The target was a RimJ/RimL-family protein N-acetyltransferase from Sulfobacillus, possibly a single domain of it.

Target sequence: MVLDLEGRYRYIRELKDDDLAMLLLWDEDEEITELSGKKFGRANQIDLGWWRDLMTSPIRLGFAIQTEEGQLIGDVELEHITWRNGQAELRISIGDKRYWNQGYGSGAIRDVLDVAYVRYGLNRVYLRVKKDNYRAIRAYEKAGFKKIAMLAASGRLEGSTELVLMESWARQYAALKA

Starting minibinder: MNINVIFKGATGDVTGKITIEDEEYRDMFENMSEDEIKDYLSGSMFVPPDSDITPDDIEIKSIDIEYD

Structure prediction before any mutation:
């Protein structure tokens, strides 16, 4: 689903049909997809099927990440939304490499957490990130996420993809704003 | 604390290891039965990487808990 944000947020805006072409191009970039971790945990590739599902699914909310001028630089999504339990998984990618490490990631995350907790009344947002993606982990920590667990597929931490599970809670988000 | 988990995957069993690093989560699990832990893990995103398991279809066959 795409939400009308009414211009309330600095770093995110609603996705537009014109955004799809650039998102497709960035999804083909191996450096971006390796850093975003789209290929682990059955993350979906961006294609027409992905776009159609995003527009119609009741358990997905997608947003464009924008510059101050409204330029598209990436996307952020709440997915696997369990409305009864008030939980969602966050996924974020900044496709325009010129804007890496400039606060757009953490800014977009904070804006999406406000949507999740204030507008939709969700209780918890979580994410999975490669353990060696320390820049992303740092951005998540700045946005109020904490590490809770390590996940490995083979029962060994070495020689396999290892993920860090991180979470943010609505009650902790409210305390940080106070 | 380590939890070794066997998940039911689409093409066979998937083995994962969950290392709990957060003290509040460790305290929570230490006060739960193994059946309660299994139910909790089935309802959350403790799925290992590179698996065909989705959040809506998590089925755990067994767990083995290693306390610190």
């Amino acid at each position: 689903m795409v939400l009308d944000l009414e211009g309330r947020y600095r770093y995110i805006r609603e996705l537009k049909d014109d955004d799809l072409a650039m998102l497709l191009l960035w999804d083909e970039d191996e450096e971006i997809t390796e850093l975003s971790g789209k290929k682990f945990g059955r993350a979906n590739q961006i294609d027409l099927g992905w776009w159609r599902d995003l527009m119609t699914s009741p358990i997905r909310l997608g947003f464009a990440i924008q510059t101050e001028e409204g330029q598209l630089i990436g996307d952020v999504e709440l997915e696997h939304i369990t409305w009864r339990n008030g939980q969602a998984e966050l996924r974020i990618s900044i496709g325009d490499k010129r804007y890496w490490n400039q606060g757009y990631g953490s800014g977009a995350i904070r804006d999406v957490l406000d949507v999740a907790y204030v507008r939709y009344g969700l209780n918890r947002v979580y994410l999975r990130v490669k353990k060696d993606n320390y820049r992303a982990i740092r951005a998540y920590e700045k946005a109020g996420f904490k590490k809770i667990a390590m996940l490995a597929a083979s029962g060994r931490l070495e020689g396999s993809t290892e993920l860090v599970l991180m979470e943010s809670w609505a009650r902790q988000y409210a305390a940080l704003k106070a | 604390m380590n939890i070794n988990v066997i998940f039911k995957g689409a093409t066979g069993d998937v083995t994962g290891k969950i290392t709990i690093e957060d003290e509040e989560y460790r305290d929570m699990f230490e006060n739960m039965s193994e059946d309660e832990i299994k139910d909790y893990l089935s309802g959350s995103m403790f799925v290992p990487p590179d698996s065909d398991i989705t959040p809506d279809d998590i089925e755990i066959k067994s767990i083995d808990i290693e306390y610190d």

All structures and effects on binding below are estimates from computation, not measurements.

The first trial put lysine in place of the binder's Ile20 and valine in place of Ile53. The predicted verdict was a greatly impaired binder. In the parent, Ile20 lay in the second strand and only grazed target Ile148 and Ala149, while Ile53, in a loop, made no steady contact. The variant could not be placed reliably on the target. A charge at position 20 may have disturbed the strand, but the edits were not tested separately.

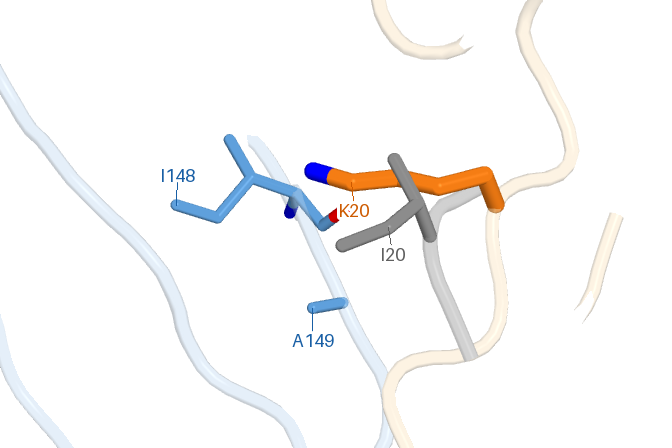
Lysine in place of Ile20 near target Ile148 and Ala149, overlaid on the parent's pose, with the old side chain gray, the new one orange and target residues blue. Throughout, dashed lines are the polar contacts of just the one model drawn; the description keeps to bonds found in a majority of the models.

In the second trial, aspartate in place of Glu21 with leucine in place of Met45 was classified as roughly neutral for predicted affinity. Glu21, in the loop after the second strand, had formed a backbone hydrogen bond with target Ile148 and packed against Met150. The shorter aspartate lost both and merely brushed Ile148. Loop residue Met45 had rested on target Tyr126, and leucine reached Glu89 and Arg128 as well. The loss and the gain may have cancelled, and the parent was retained.

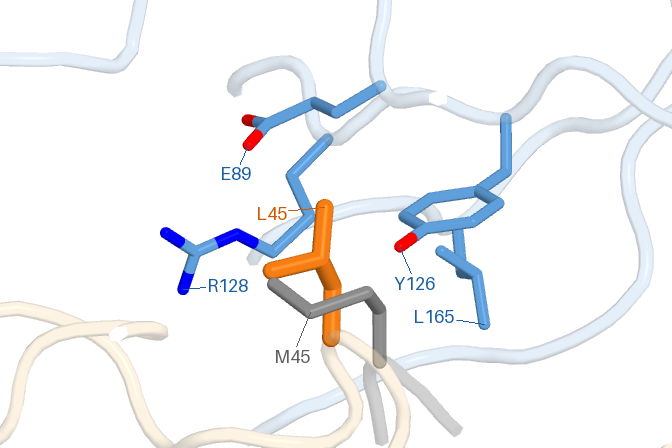
Leucine in place of Met45, with target Glu89, Tyr126, Arg128 and Leu165.

With threonine in place of Glu21, the third trial's only edit, predicted binding was much weaker. No dependable pose emerged to compare with the parent's contacts at target Ile148 and Met150. Unlike glutamate and aspartate, threonine branches next to the backbone, which may have suited this loop poorly.

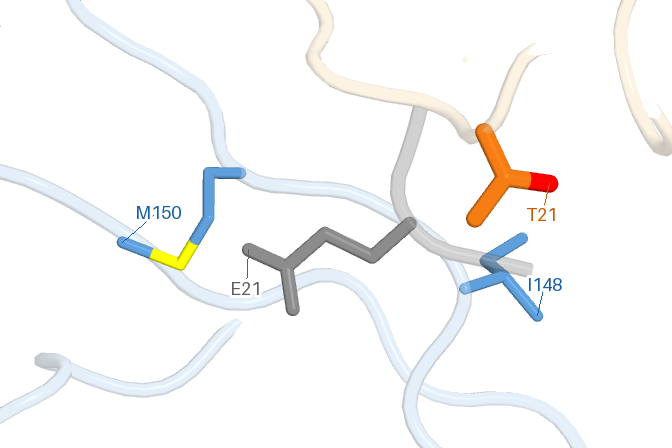
Threonine in place of Glu21, overlaid on the parent's pose beside target Ile148 and Met150.

The fourth trial, with phenylalanine in place of both Met45 and Asp52, was flagged as probably binding far more loosely than the parent. These loop residues had lain against target Tyr126 and Arg42, respectively, and the variant's position was uncertain. A rigid ring may have fitted poorly where methionine and leucine were accommodated, or the loss of an acid near the target's arginine may have been costly.

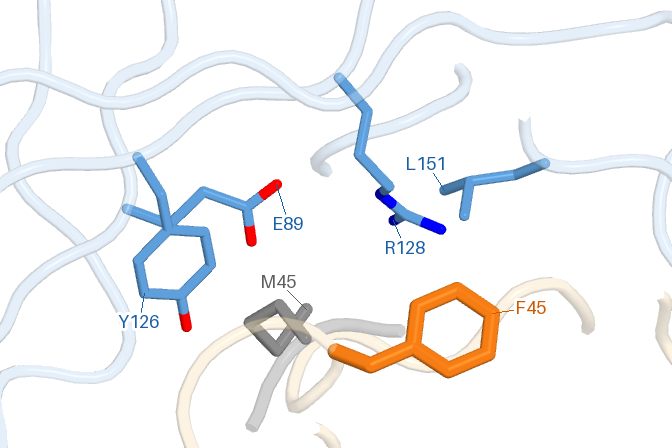
Phenylalanine in place of Met45, with target Glu89, Tyr126, Arg128 and Leu151.

In the fifth trial, isoleucine in place of Pro48 was expected to lower affinity. The proline had packed against target Ala153, and the variant had no well-defined placement. Because proline restricts the backbone, it may have held this binder loop in a shape that another hydrophobic residue could not maintain.

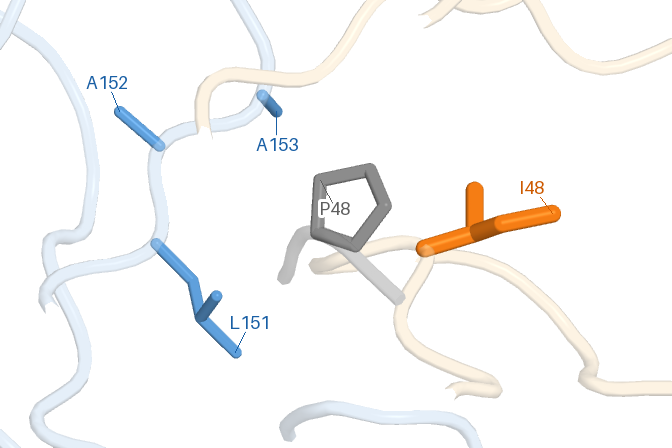
Isoleucine in place of Pro48, overlaid on the parent's pose near target Leu151, Ala152 and Ala153.

For lysine in place of Pro48 with isoleucine in place of Pro49, the sixth trial's predicted verdict was an impaired binder. Alongside Pro48's contact with target Ala153, Pro49 had nestled against Leu151, Ala152, Thr161 and Leu163. The variant did not settle convincingly on the target. Removing both prolines plausibly loosened the loop, although the result did not isolate the role of Pro49.

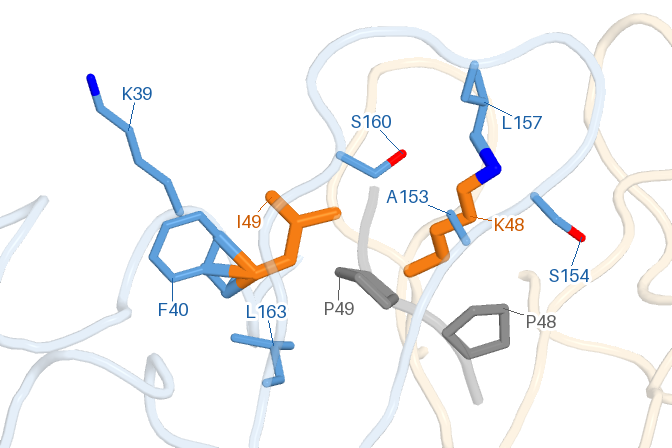
Lysine in place of Pro48 and isoleucine in place of Pro49, with target residues including Phe40, Ala153, Leu157 and Leu163.

The seventh trial combined tyrosine in place of Phe46 with phenylalanine in place of Pro48, and was classified as reducing predicted affinity. Phe46, in the same binder loop, had packed on target Leu165, a nonpolar contact with little to offer a hydroxyl. The variant's pose was unreliable, however, and losing Pro48 had been unfavorable on its own, so the tyrosine's contribution was unclear.

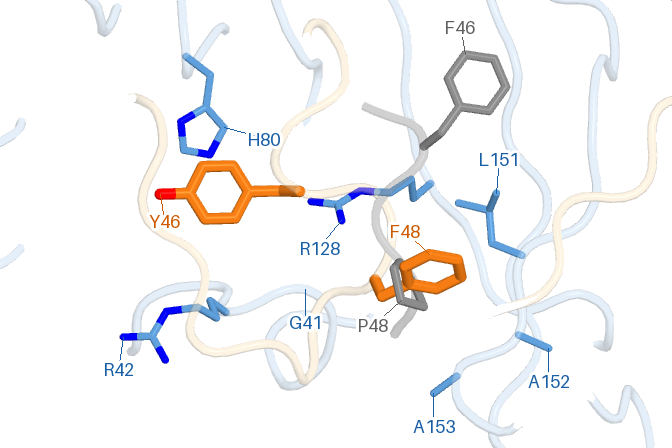
Tyrosine in place of Phe46 and phenylalanine in place of Pro48, overlaid on the parent's pose near target His80, Arg128, Leu151 and Ala153.

After the eighth trial's edits, isoleucine in place of Gly16 and aspartate in place of Ile20, modelled binding was weaker. Both sites lay in the binder's second strand, with Gly16 just reaching target Ala152 and Ala153, and Ile20 just reaching Ile148 and Ala149. No trustworthy pose was obtained. Aspartate is a poor strand former, and as in the first trial a charge had replaced Ile20, but a cost from the other edit could not be excluded.

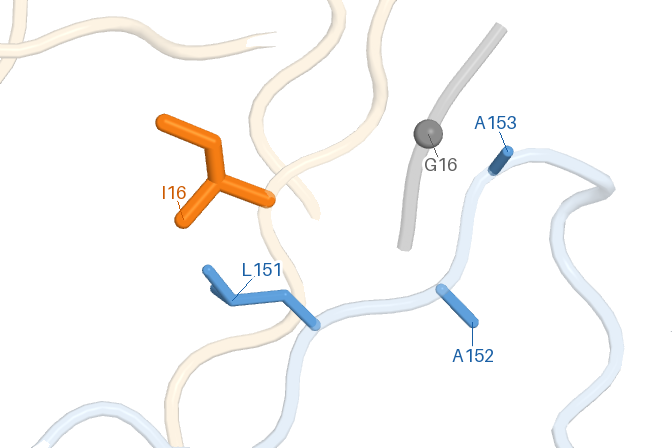
Isoleucine in place of Gly16, overlaid on the parent's pose beside target Leu151, Ala152 and Ala153.

The ninth trial, glutamine in place of Glu21, was flagged as probably binding more tightly than the parent. Glutamine kept the backbone hydrogen bond with target Ile148 and packed on Ala149 rather than Met150. Set against aspartate and threonine, this suggested that a long, uncharged side chain without an early branch best suited this largely nonpolar stretch of the target. The variant became the parent.

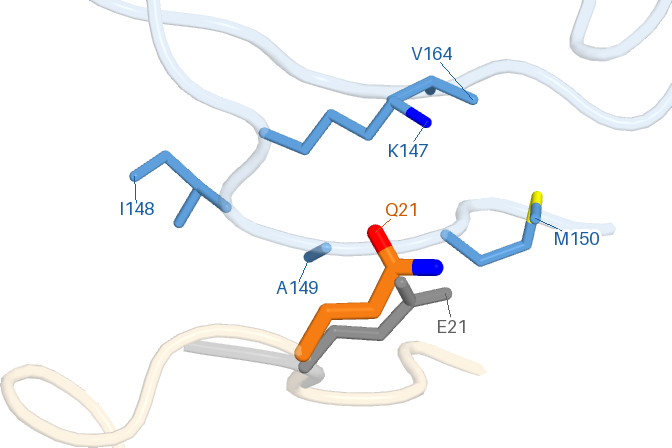
Glutamine in place of Glu21, with target Lys147, Ile148, Ala149, Met150 and Val164.

In the tenth trial, tryptophan in place of Tyr25 was expected to lower affinity. Tyr25, in the binder's first helix, had packed against target Ile148 and Glu167 and hydrogen-bonded to the latter. Tryptophan preserved these interactions and also reached Arg124, so the contacts did not explain the decline. The larger ring may simply have fitted less comfortably.

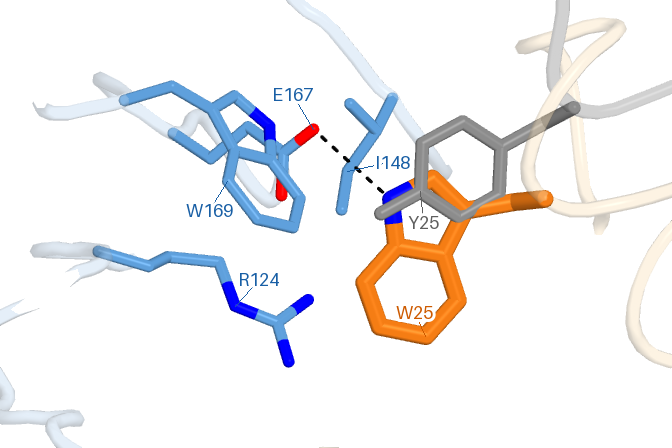
Tryptophan in place of Tyr25, with target Arg124, Ile148, Glu167 and Trp169.

For tyrosine in place of Phe46 with serine in place of Pro49, the eleventh trial's predicted verdict was a greatly impaired binder. In this parent, Phe46 lay against target Ala149, Leu151 and Leu165, and Pro49 against Leu151, Ala152, Thr161 and Leu163. The variant could not be positioned with confidence. Each edit brought a hydroxyl to a mostly hydrophobic surface, and serine also removed a backbone constraint, so either could have been responsible.

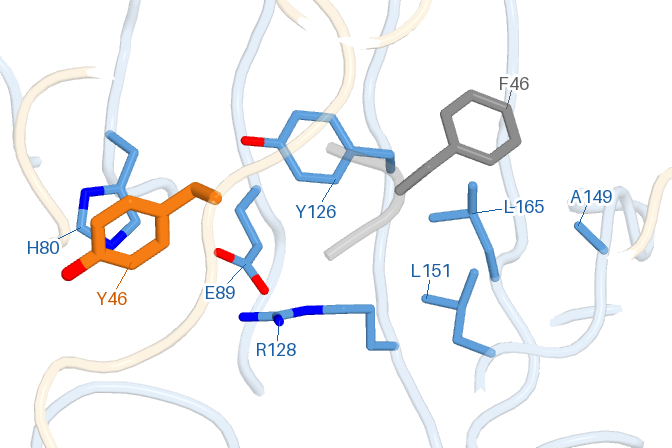
Tyrosine in place of Phe46, overlaid on the parent's pose among target residues including Ala149, Leu151 and Leu165.

The twelfth trial placed proline in place of Lys17 and glutamate in place of Gln21, and was classified as reducing predicted affinity. Pro17, in the second strand, retained a backbone hydrogen bond with target Ala152, presumably through its carbonyl, and added packing there. Glu21 moved from target Ala149 back to Met150, and the binder's Pro49 lost touch with Thr161. Undoing the ninth trial's edit could have accounted for the decline, leaving the effect of Pro17 unresolved.

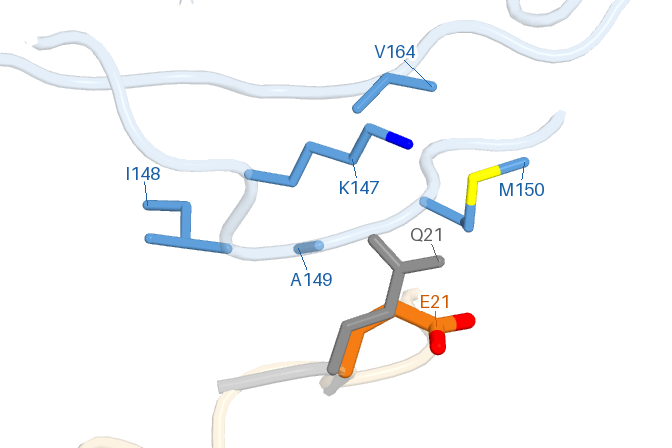
Glutamate in place of Gln21, with target Lys147, Ile148, Ala149, Met150 and Val164.

With lysine in place of Ile18 and tyrosine in place of Phe46, predicted binding in the thirteenth trial was much weaker. Ile18, in the second strand, had shared target Leu151 with Phe46, and the variant had no credible pose. A charge and a hydroxyl probably suited that hydrophobic patch poorly. Every variant carrying Tyr46 had fared worse, though each also carried another edit.

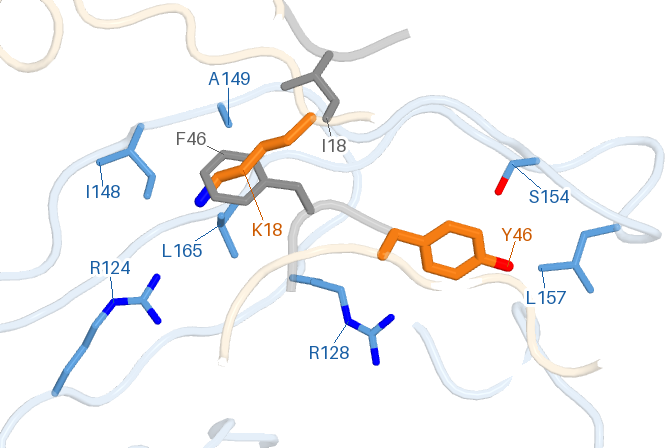
Lysine in place of Ile18 and tyrosine in place of Phe46, with target residues including Ile148, Ala149 and Leu165.

The fourteenth trial, tyrosine in place of Ser44 with glutamate in place of Met45, was flagged as probably binding more tightly. Loop residue Ser44 had made no consistent contact, whereas tyrosine packed against target His80 and Arg128 and hydrogen-bonded to Arg128 through its backbone. Met45 had lain on target Tyr126 and Arg128. Glutamate kept the Tyr126 contact, reached Leu165 and formed a salt bridge with Arg124. An aromatic ring and an acid both plausibly complemented this arginine-bearing surface, and the edits were carried forward together.

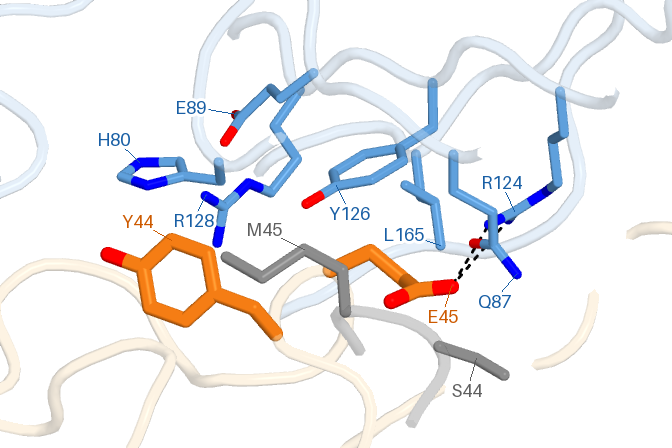
Tyrosine in place of Ser44 and glutamate in place of Met45, with target residues including His80, Arg124, Tyr126 and Arg128.

In the fifteenth trial, valine in place of Gly16 with leucine in place of Ser42 was expected to raise affinity. Gly16 had only skimmed target Ala152, Ala153 and Ser154, while valine, a good strand former, packed on Leu151. Position 42, in the binder's second helix, made no steady contact before or after, so any effect there was probably indirect. The binder's Glu45 gained a backbone hydrogen bond to target Arg128, while Tyr44 stopped packing on that residue. Both edits were kept, without evidence to divide the credit.

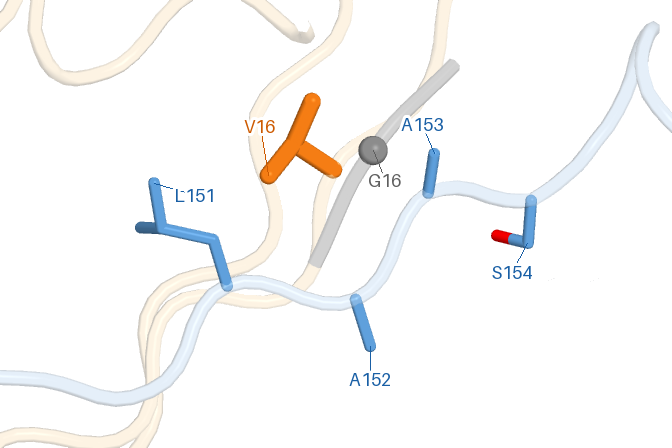
Valine in place of Gly16, with target Leu151, Ala152, Ala153 and Ser154.

That variant was the best overall, with a confidently modelled interface and much stronger predicted binding than the starting design. It carried Val16, Gln21, Leu42, Tyr44 and Glu45.

Final sequence: MNINVIFKGATGDVTVKITIQDEEYRDMFENMSEDEIKDYLLGYEFVPPDSDITPDDIEIKSIDIEYD

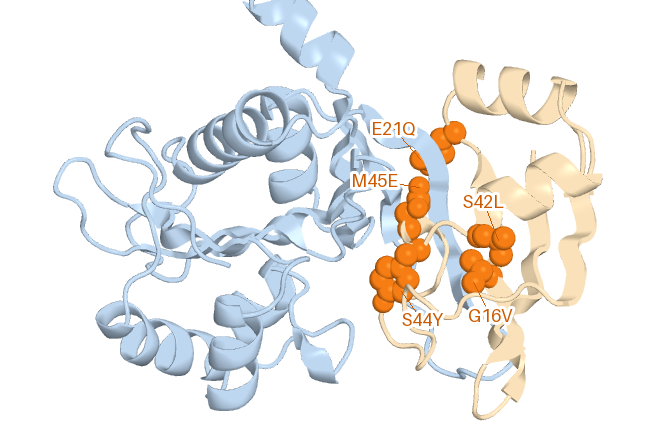
The final complex, with the target pale blue, the binder pale orange and side chains that differ from the start as orange spheres.

For this target, the predictions favored a binder that paired with the strand from Ile148 to Ser154, using backbone hydrogen bonds from its own Thr15, Lys17, Thr19, Gln21 and Asp22. Hydrophobic side chains at binder positions 16 and 18 covered target Leu151, and glutamine was the best residue tried at 21. Acids at binder positions 22 and 24 paired with target Lys146, and Tyr25 met Ile148 and Glu167.

The binder's loop from position 44 onward supplied the other main contact surface. The favored arrangement had an aromatic residue at 44 against target His80, an acid at 45 facing Arg124, phenylalanine at 46 on Leu165, and backbone hydrogen bonds to Arg128. Prolines at binder positions 48 and 49 lay against target Ala153 and against Phe40, Arg128 and Leu163, respectively.

The predictions most clearly disfavored threonine at binder position 21, tryptophan at 25 and the loss of Pro48. On the weaker evidence of paired edits, they also argued against charges at 18 or 20, phenylalanine at 45 or 52, tyrosine at 46 and the loss of Pro49.